Client: My target is an Activator of Hsp90 ATPase 1 family protein, or one domain of it. The site spans strands, a helix and loops near both chain ends.

The target sequence is: MAQEPVFQYTHVEAGLVENVVLRPTESSETYPSGWKYTLHLGTLEDLTLVRFDNAHEDTKGHEHHTAAGDVDDVTFPGMEELLVDFWASADEYWEAVGGDPPRPY

My starting nanobody is: EVQLVESGGGVVQPGGSLRLSCAASGFTFSDYPMSWVRQAPGKGPEWVSSIFQFFGRTLYADSVKGRFTISRDNSKNTLYLQMNSLRPEDTALYYCARDLFIFTGTGPYYHFDHSSQGTLVTVSS

Consultant: Structures and outcomes here are computed, not measured: each effect reflects how a model rates the predicted interface. Numbering is sequential along each chain, not by an antibody scheme. Substitutions are always in the binder, and each variant is compared with the parent, the best design so far.

Client: What does Pro33His + Gln53Tyr + Phe103Arg do?

Consultant: It ranks far worse, and the model cannot place it reliably. The parent's Phe103 pairs its backbone with target Gln8 and Thr10 and rests against target Tyr9, Pro102 and Pro104. A charge may suit that ring-lined patch poorly, though the other substitutions could share the blame.

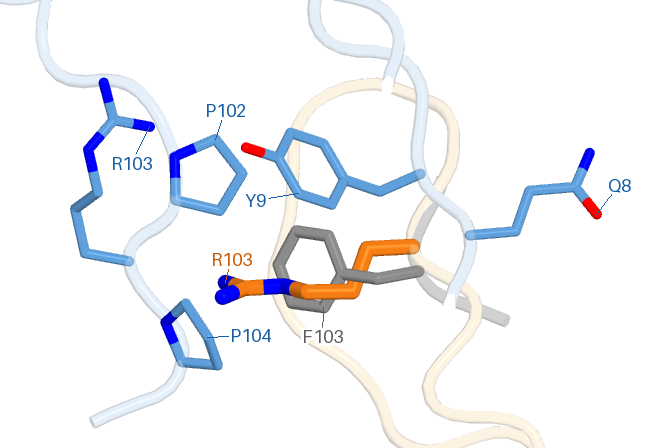
Phe103Arg near target Tyr9, Pro102 and Pro104, with the old side chain gray, the new one orange and target residues blue. Throughout, dashed lines are the polar contacts of just the one model drawn; only those that persist from model to model count as bonds in the text.

Client: And Asp31Arg + Phe54Arg + Phe101Val?

Consultant: Predicted binding is far worse, with no dependable pose. The parent's Phe54 sits among target Leu22, Trp35, Met79 and Leu83, a hydrophobic pocket probably hostile to arginine. Valine also removes the binder ring that meets target Phe7 and Pro104.

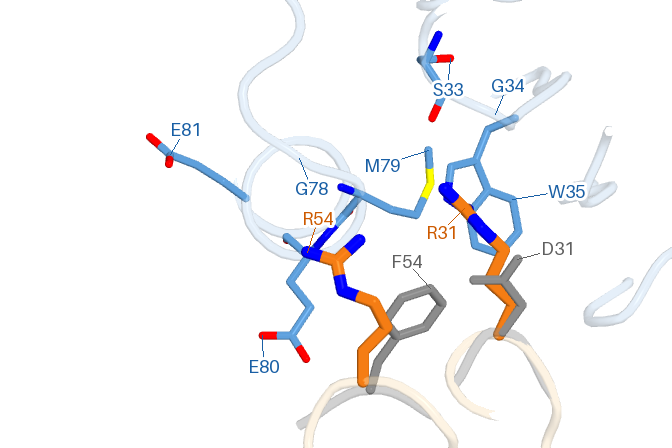
Phe54Arg and Asp31Arg laid onto the parent's pose, near target Trp35, Met79 and Glu80.

Client: How about Gln53Tyr + Leu100Met + Phe103Met?

Consultant: It ranks far lower, and its placement is uncertain. In the parent, Gln53 hydrogen-bonds to target Tyr105 and Leu100 touches target Val6. Without trustworthy new contacts, the cause stays open.

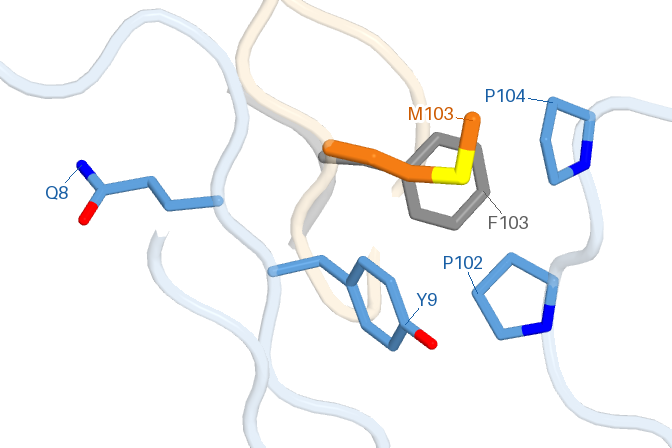
Phe103Met beside target Gln8, Tyr9, Pro102 and Pro104.

Client: What of Asp31Gly + Phe55Tyr + Phe101Asn?

Consultant: By the model, it is far less likely to bind, and no clear pose emerges. Glycine deletes the side chain lying against target Pro24 and Trp35. The other substitutions add polarity where phenylalanines cover largely nonpolar surface, which may be costly.

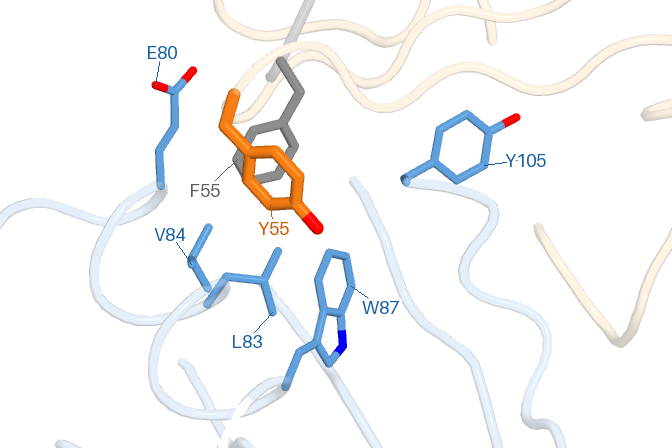
Phe55Tyr beside target Leu83, Val84 and Trp87.

Client: Phe52Pro + Phe54Ile + Phe55Asn?

Consultant: This ranks far worse and has no convincing placement. All three parent rings touch target Tyr105, and Phe54 and Phe55 also cover the target helix. Removing them together probably dismantles an aromatic cluster.

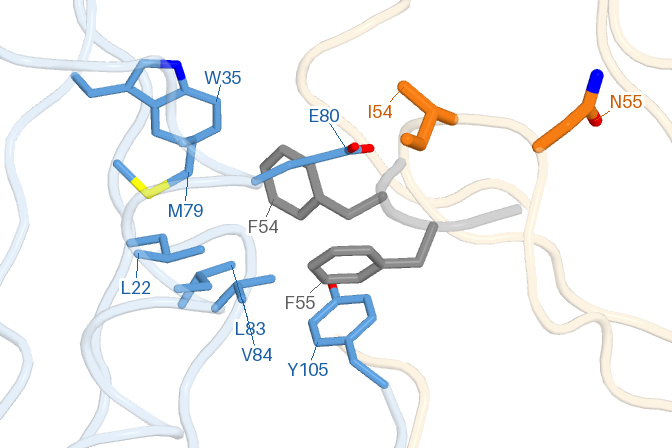
Phe54Ile and Phe55Asn laid onto the parent's pose, near target Trp35, Leu83 and Tyr105.

Client: How does Asp31Tyr + Phe55Arg + Phe101His fare?

Consultant: It is predicted to bind far worse, with its position unresolved. The parent's Phe55 lies on target Leu83, Val84 and Trp87, where arginine would plausibly shed water for little return. That substitution is not isolated, however.

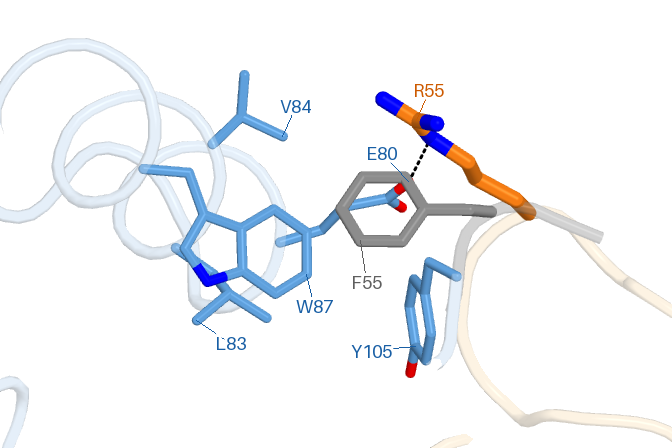
Phe55Arg beside target Glu80, Leu83, Val84 and Trp87.

Client: And Gln53Tyr + Phe54Tyr + Leu100Phe?

Consultant: The variant ranks far lower and lacks a reliable pose. Every side chain grows, so crowding is possible, and binder residue 54 would bring a hydroxyl into the pocket by target Leu22 and Trp35.

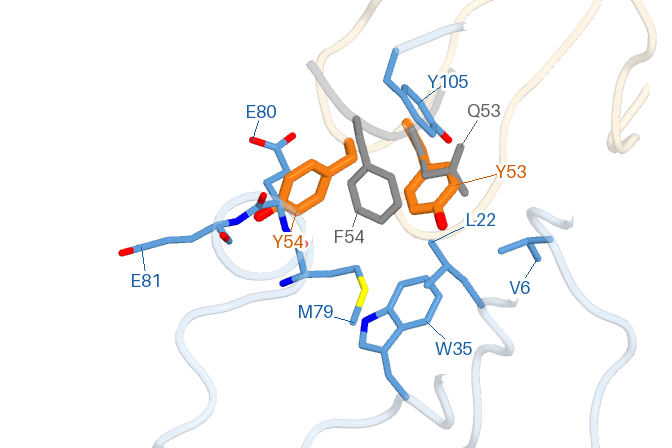
Phe54Tyr and Gln53Tyr laid onto the parent's pose, near target Leu22, Trp35 and Tyr105.

Client: What about Pro33Ala + Arg57Lys + Phe103Met?

Consultant: It ranks better and becomes the parent. Binder Met103 keeps the backbone bonds to target Gln8 and Thr10 and still meets target Tyr9, so no ring seems necessary there. Binder Ile102 gains contact with target Gln8, while Ala33 makes no lasting contact. Binder residues 53 and 57 lose their hydrogen bonds to target Tyr105, so the contacts do not clearly explain the gain.

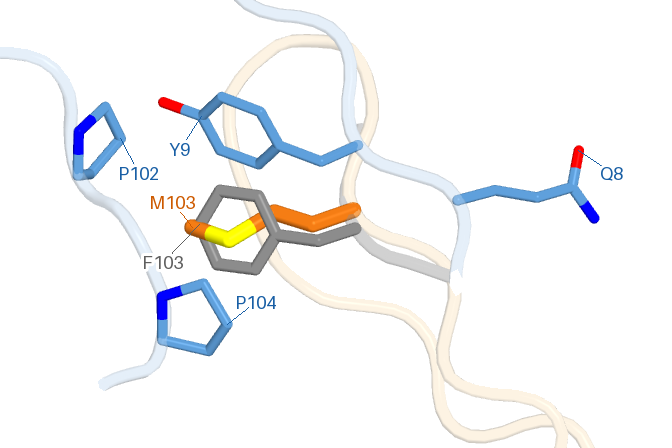
Phe103Met among target Gln8, Tyr9, Pro102 and Pro104.

Client: Tyr32Lys + Phe55Asn + Ile102Pro?

Consultant: The model finds it far less likely to bind and cannot settle on a pose. The parent's Tyr32 hydrogen-bonds to target Gln3, and its Phe55 covers the helix. Both rings go, and proline may distort the binder stretch that pairs with the target strand.

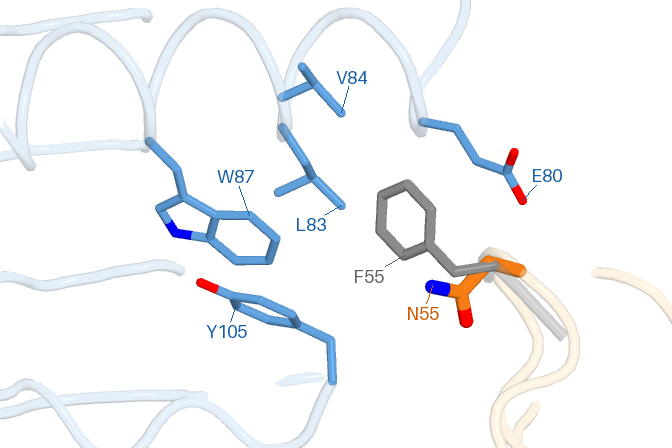
Phe55Asn laid onto the parent's pose, near target Leu83, Val84 and Trp87.

Client: What happens with Asp31Leu + Lys57Arg + Thr106Gly?

Consultant: It ranks lower. Binder Leu31 keeps target Trp35 but loses Pro24, while binder Arg57 adds a hydrogen bond to the backbone of target Pro104. Binder residue 106 has no stable contact either way.

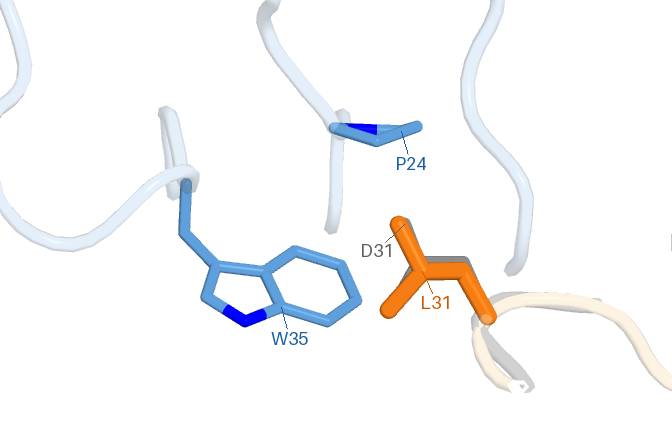
Asp31Leu beside target Pro24 and Trp35.

Client: And Thr106Gly alone?

Consultant: That ranks worse too, so it may account for some of the previous drop. Contacts offer no explanation, since neither residue steadily touches the target. Glycine might loosen this version of the loop.

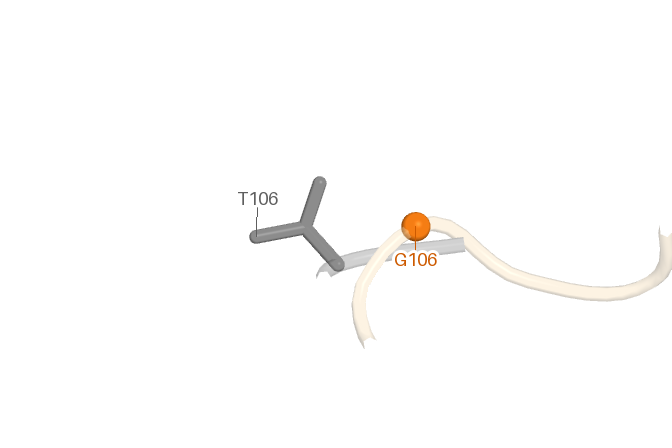
Thr106Gly, with no target residue close enough to draw.

Client: How about Tyr32Val + Asp99Leu + Leu100Val?

Consultant: It is predicted to bind worse. Binder Val32 loses the hydrogen bond to target Gln3 and only grazes target Val6. Binder residues 99 and 100 meet that valine much as before, so losing the tyrosine is a plausible, unproven cause.

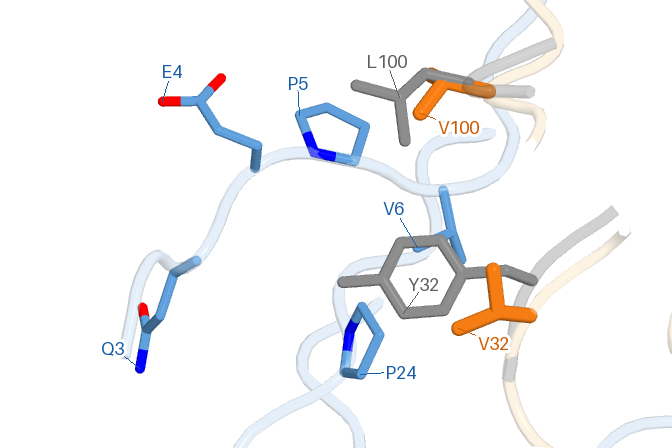
Leu100Val and Tyr32Val near target Gln3, Val6 and Pro24.

Client: Gly105Asn + Thr106Gly + Gly107Glu?

Consultant: This ranks higher, and all three carry forward. Where glycine only brushes target Thr10, binder Asn105 pairs backbones with it and also hydrogen-bonds to the backbone of target Val12. The longer pairing probably helps, though it is not isolated. Binder Glu107 has no steady contact, and Thr106Gly, unfavorable alone, is tolerated or outweighed here.

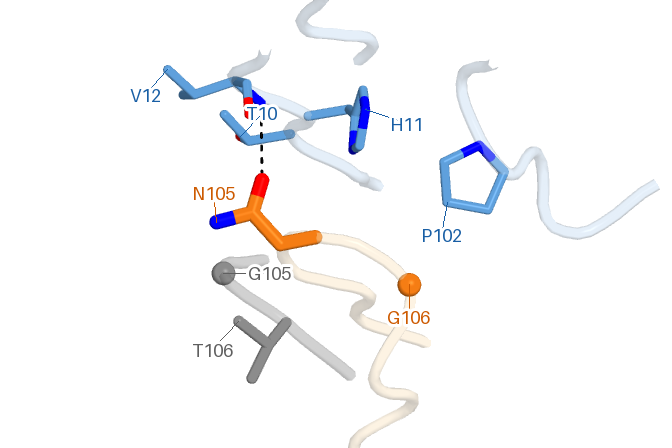
Gly105Asn and Thr106Gly near target Thr10, His11, Val12 and Pro102.

Client: What does Tyr110His do?

Consultant: By the model, it is more likely to bind, making it the new parent. Neither side chain holds a target contact, so the effect is presumably indirect. Binder Phe52 and Lys57 gain contact with target Pro104, while other contacts lapse, including binder Gln53's regained hydrogen bond to target Tyr105.

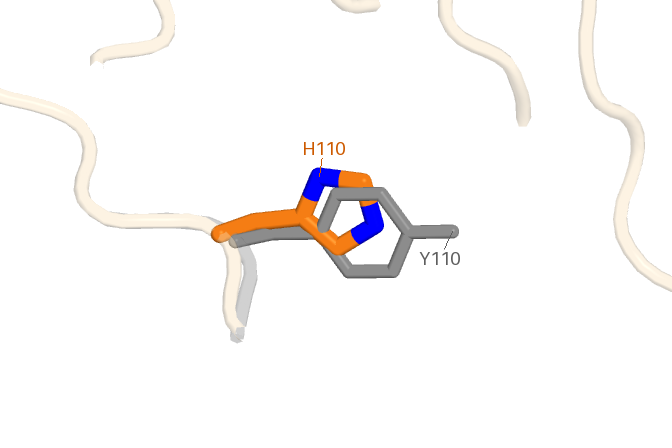
Tyr110His, with no target residue near enough to show.

Client: And Asp31Tyr + Phe54Tyr + Leu100Phe?

Consultant: It ranks far worse. Binder Tyr31 keeps its partners and Phe100 adds some, but Tyr54 loses target Leu22, Trp35 and Leu83. That suggests the pocket resists even a hydroxyl, though three substitutions act together.

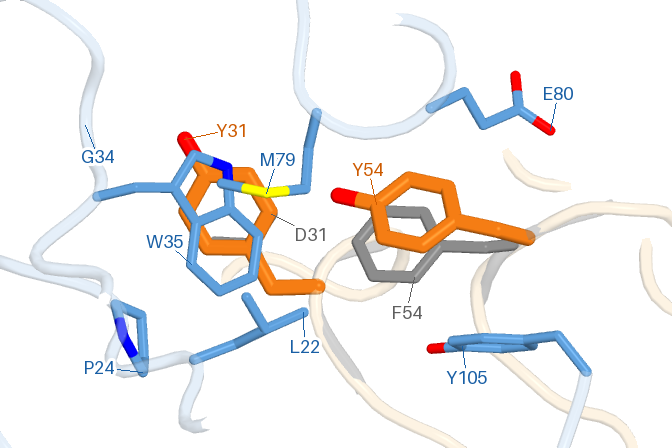
Phe54Tyr and Asp31Tyr near target Leu22, Pro24, Trp35 and Met79.

Client: What of Phe52Asn + Leu100Ile + Asn105Gly?

Consultant: Predicted binding is far worse. Binder Asn52 loses target Tyr105 and scarcely reaches Pro104, and binder Gly105 gives up the bonds to target Thr10 and Val12. Binder Ile100 still meets target Val6, so the other two look likelier causes.

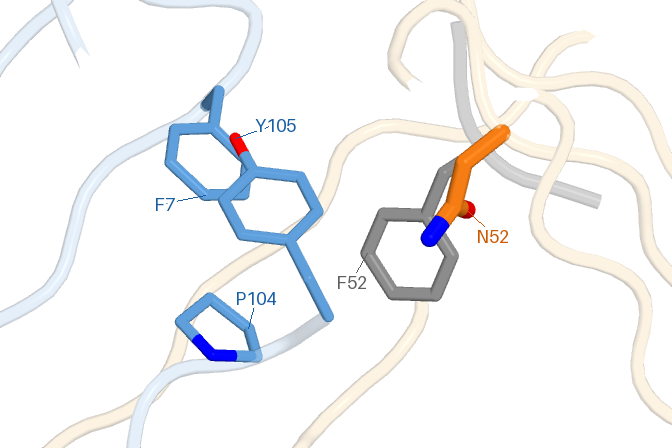
Phe52Asn beside target Phe7, Pro104 and Tyr105.

Client: How does Met103Val fare?

Consultant: It ranks lower. Binder Val103 keeps methionine's contacts and adds target Phe7, but binder Phe101 loses its backbone bond to target Val6 and its contact with target Pro104. Branching close to the backbone may shift the paired strand.

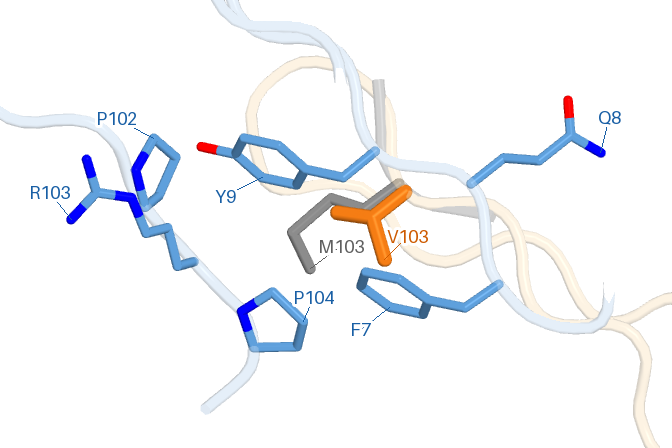
Met103Val among target Phe7, Gln8, Tyr9 and Pro104.

Client: Which design is best overall?

Consultant: The one carrying Pro33Ala + Arg57Lys + Phe103Met + Gly105Asn + Thr106Gly + Gly107Glu + Tyr110His. It ranks far better than the start, with a confidently predicted interface.

Its sequence is: EVQLVESGGGVVQPGGSLRLSCAASGFTFSDYAMSWVRQAPGKGPEWVSSIFQFFGKTLYADSVKGRFTISRDNSKNTLYLQMNSLRPEDTALYYCARDLFIMTNGEPYHHFDHSSQGTLVTVSS

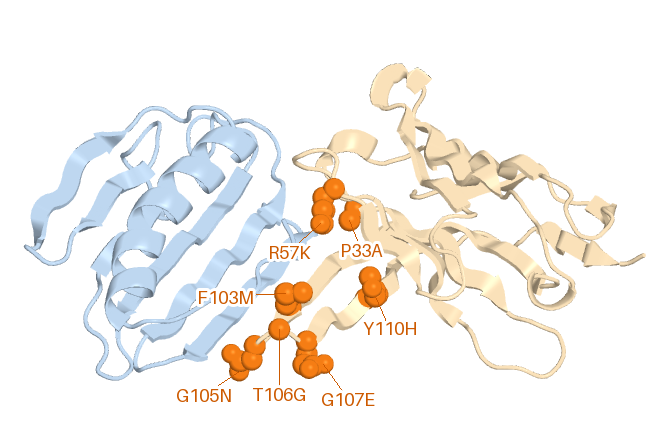
The whole complex, with the target pale blue, the binder pale orange and side chains that differ from the start as orange spheres.

Client: So what does this target want from a binder?

Consultant: The predictions favor two anchors. One is an aromatic cluster: binder Phe52 against target Pro104 and Tyr105, binder Phe54 in the pocket by target Leu22 and Trp35, and binder Phe55 on the helix. The other is backbone pairing along the target strand from Val6 to Val12, through binder Phe101, Met103 and Asn105, with methionine preferred to valine at 103.

Around these, the favored binder has Asp31 by target Trp35, Tyr32 and Leu100 on target Val6, Lys57 on the target's tail, and His110 without steady contact. The predictions argue against polar or charged replacements at binder positions 52, 54, 55 and 101, and against arginine at 103 or proline at 102, although these warnings all rest on combined substitutions.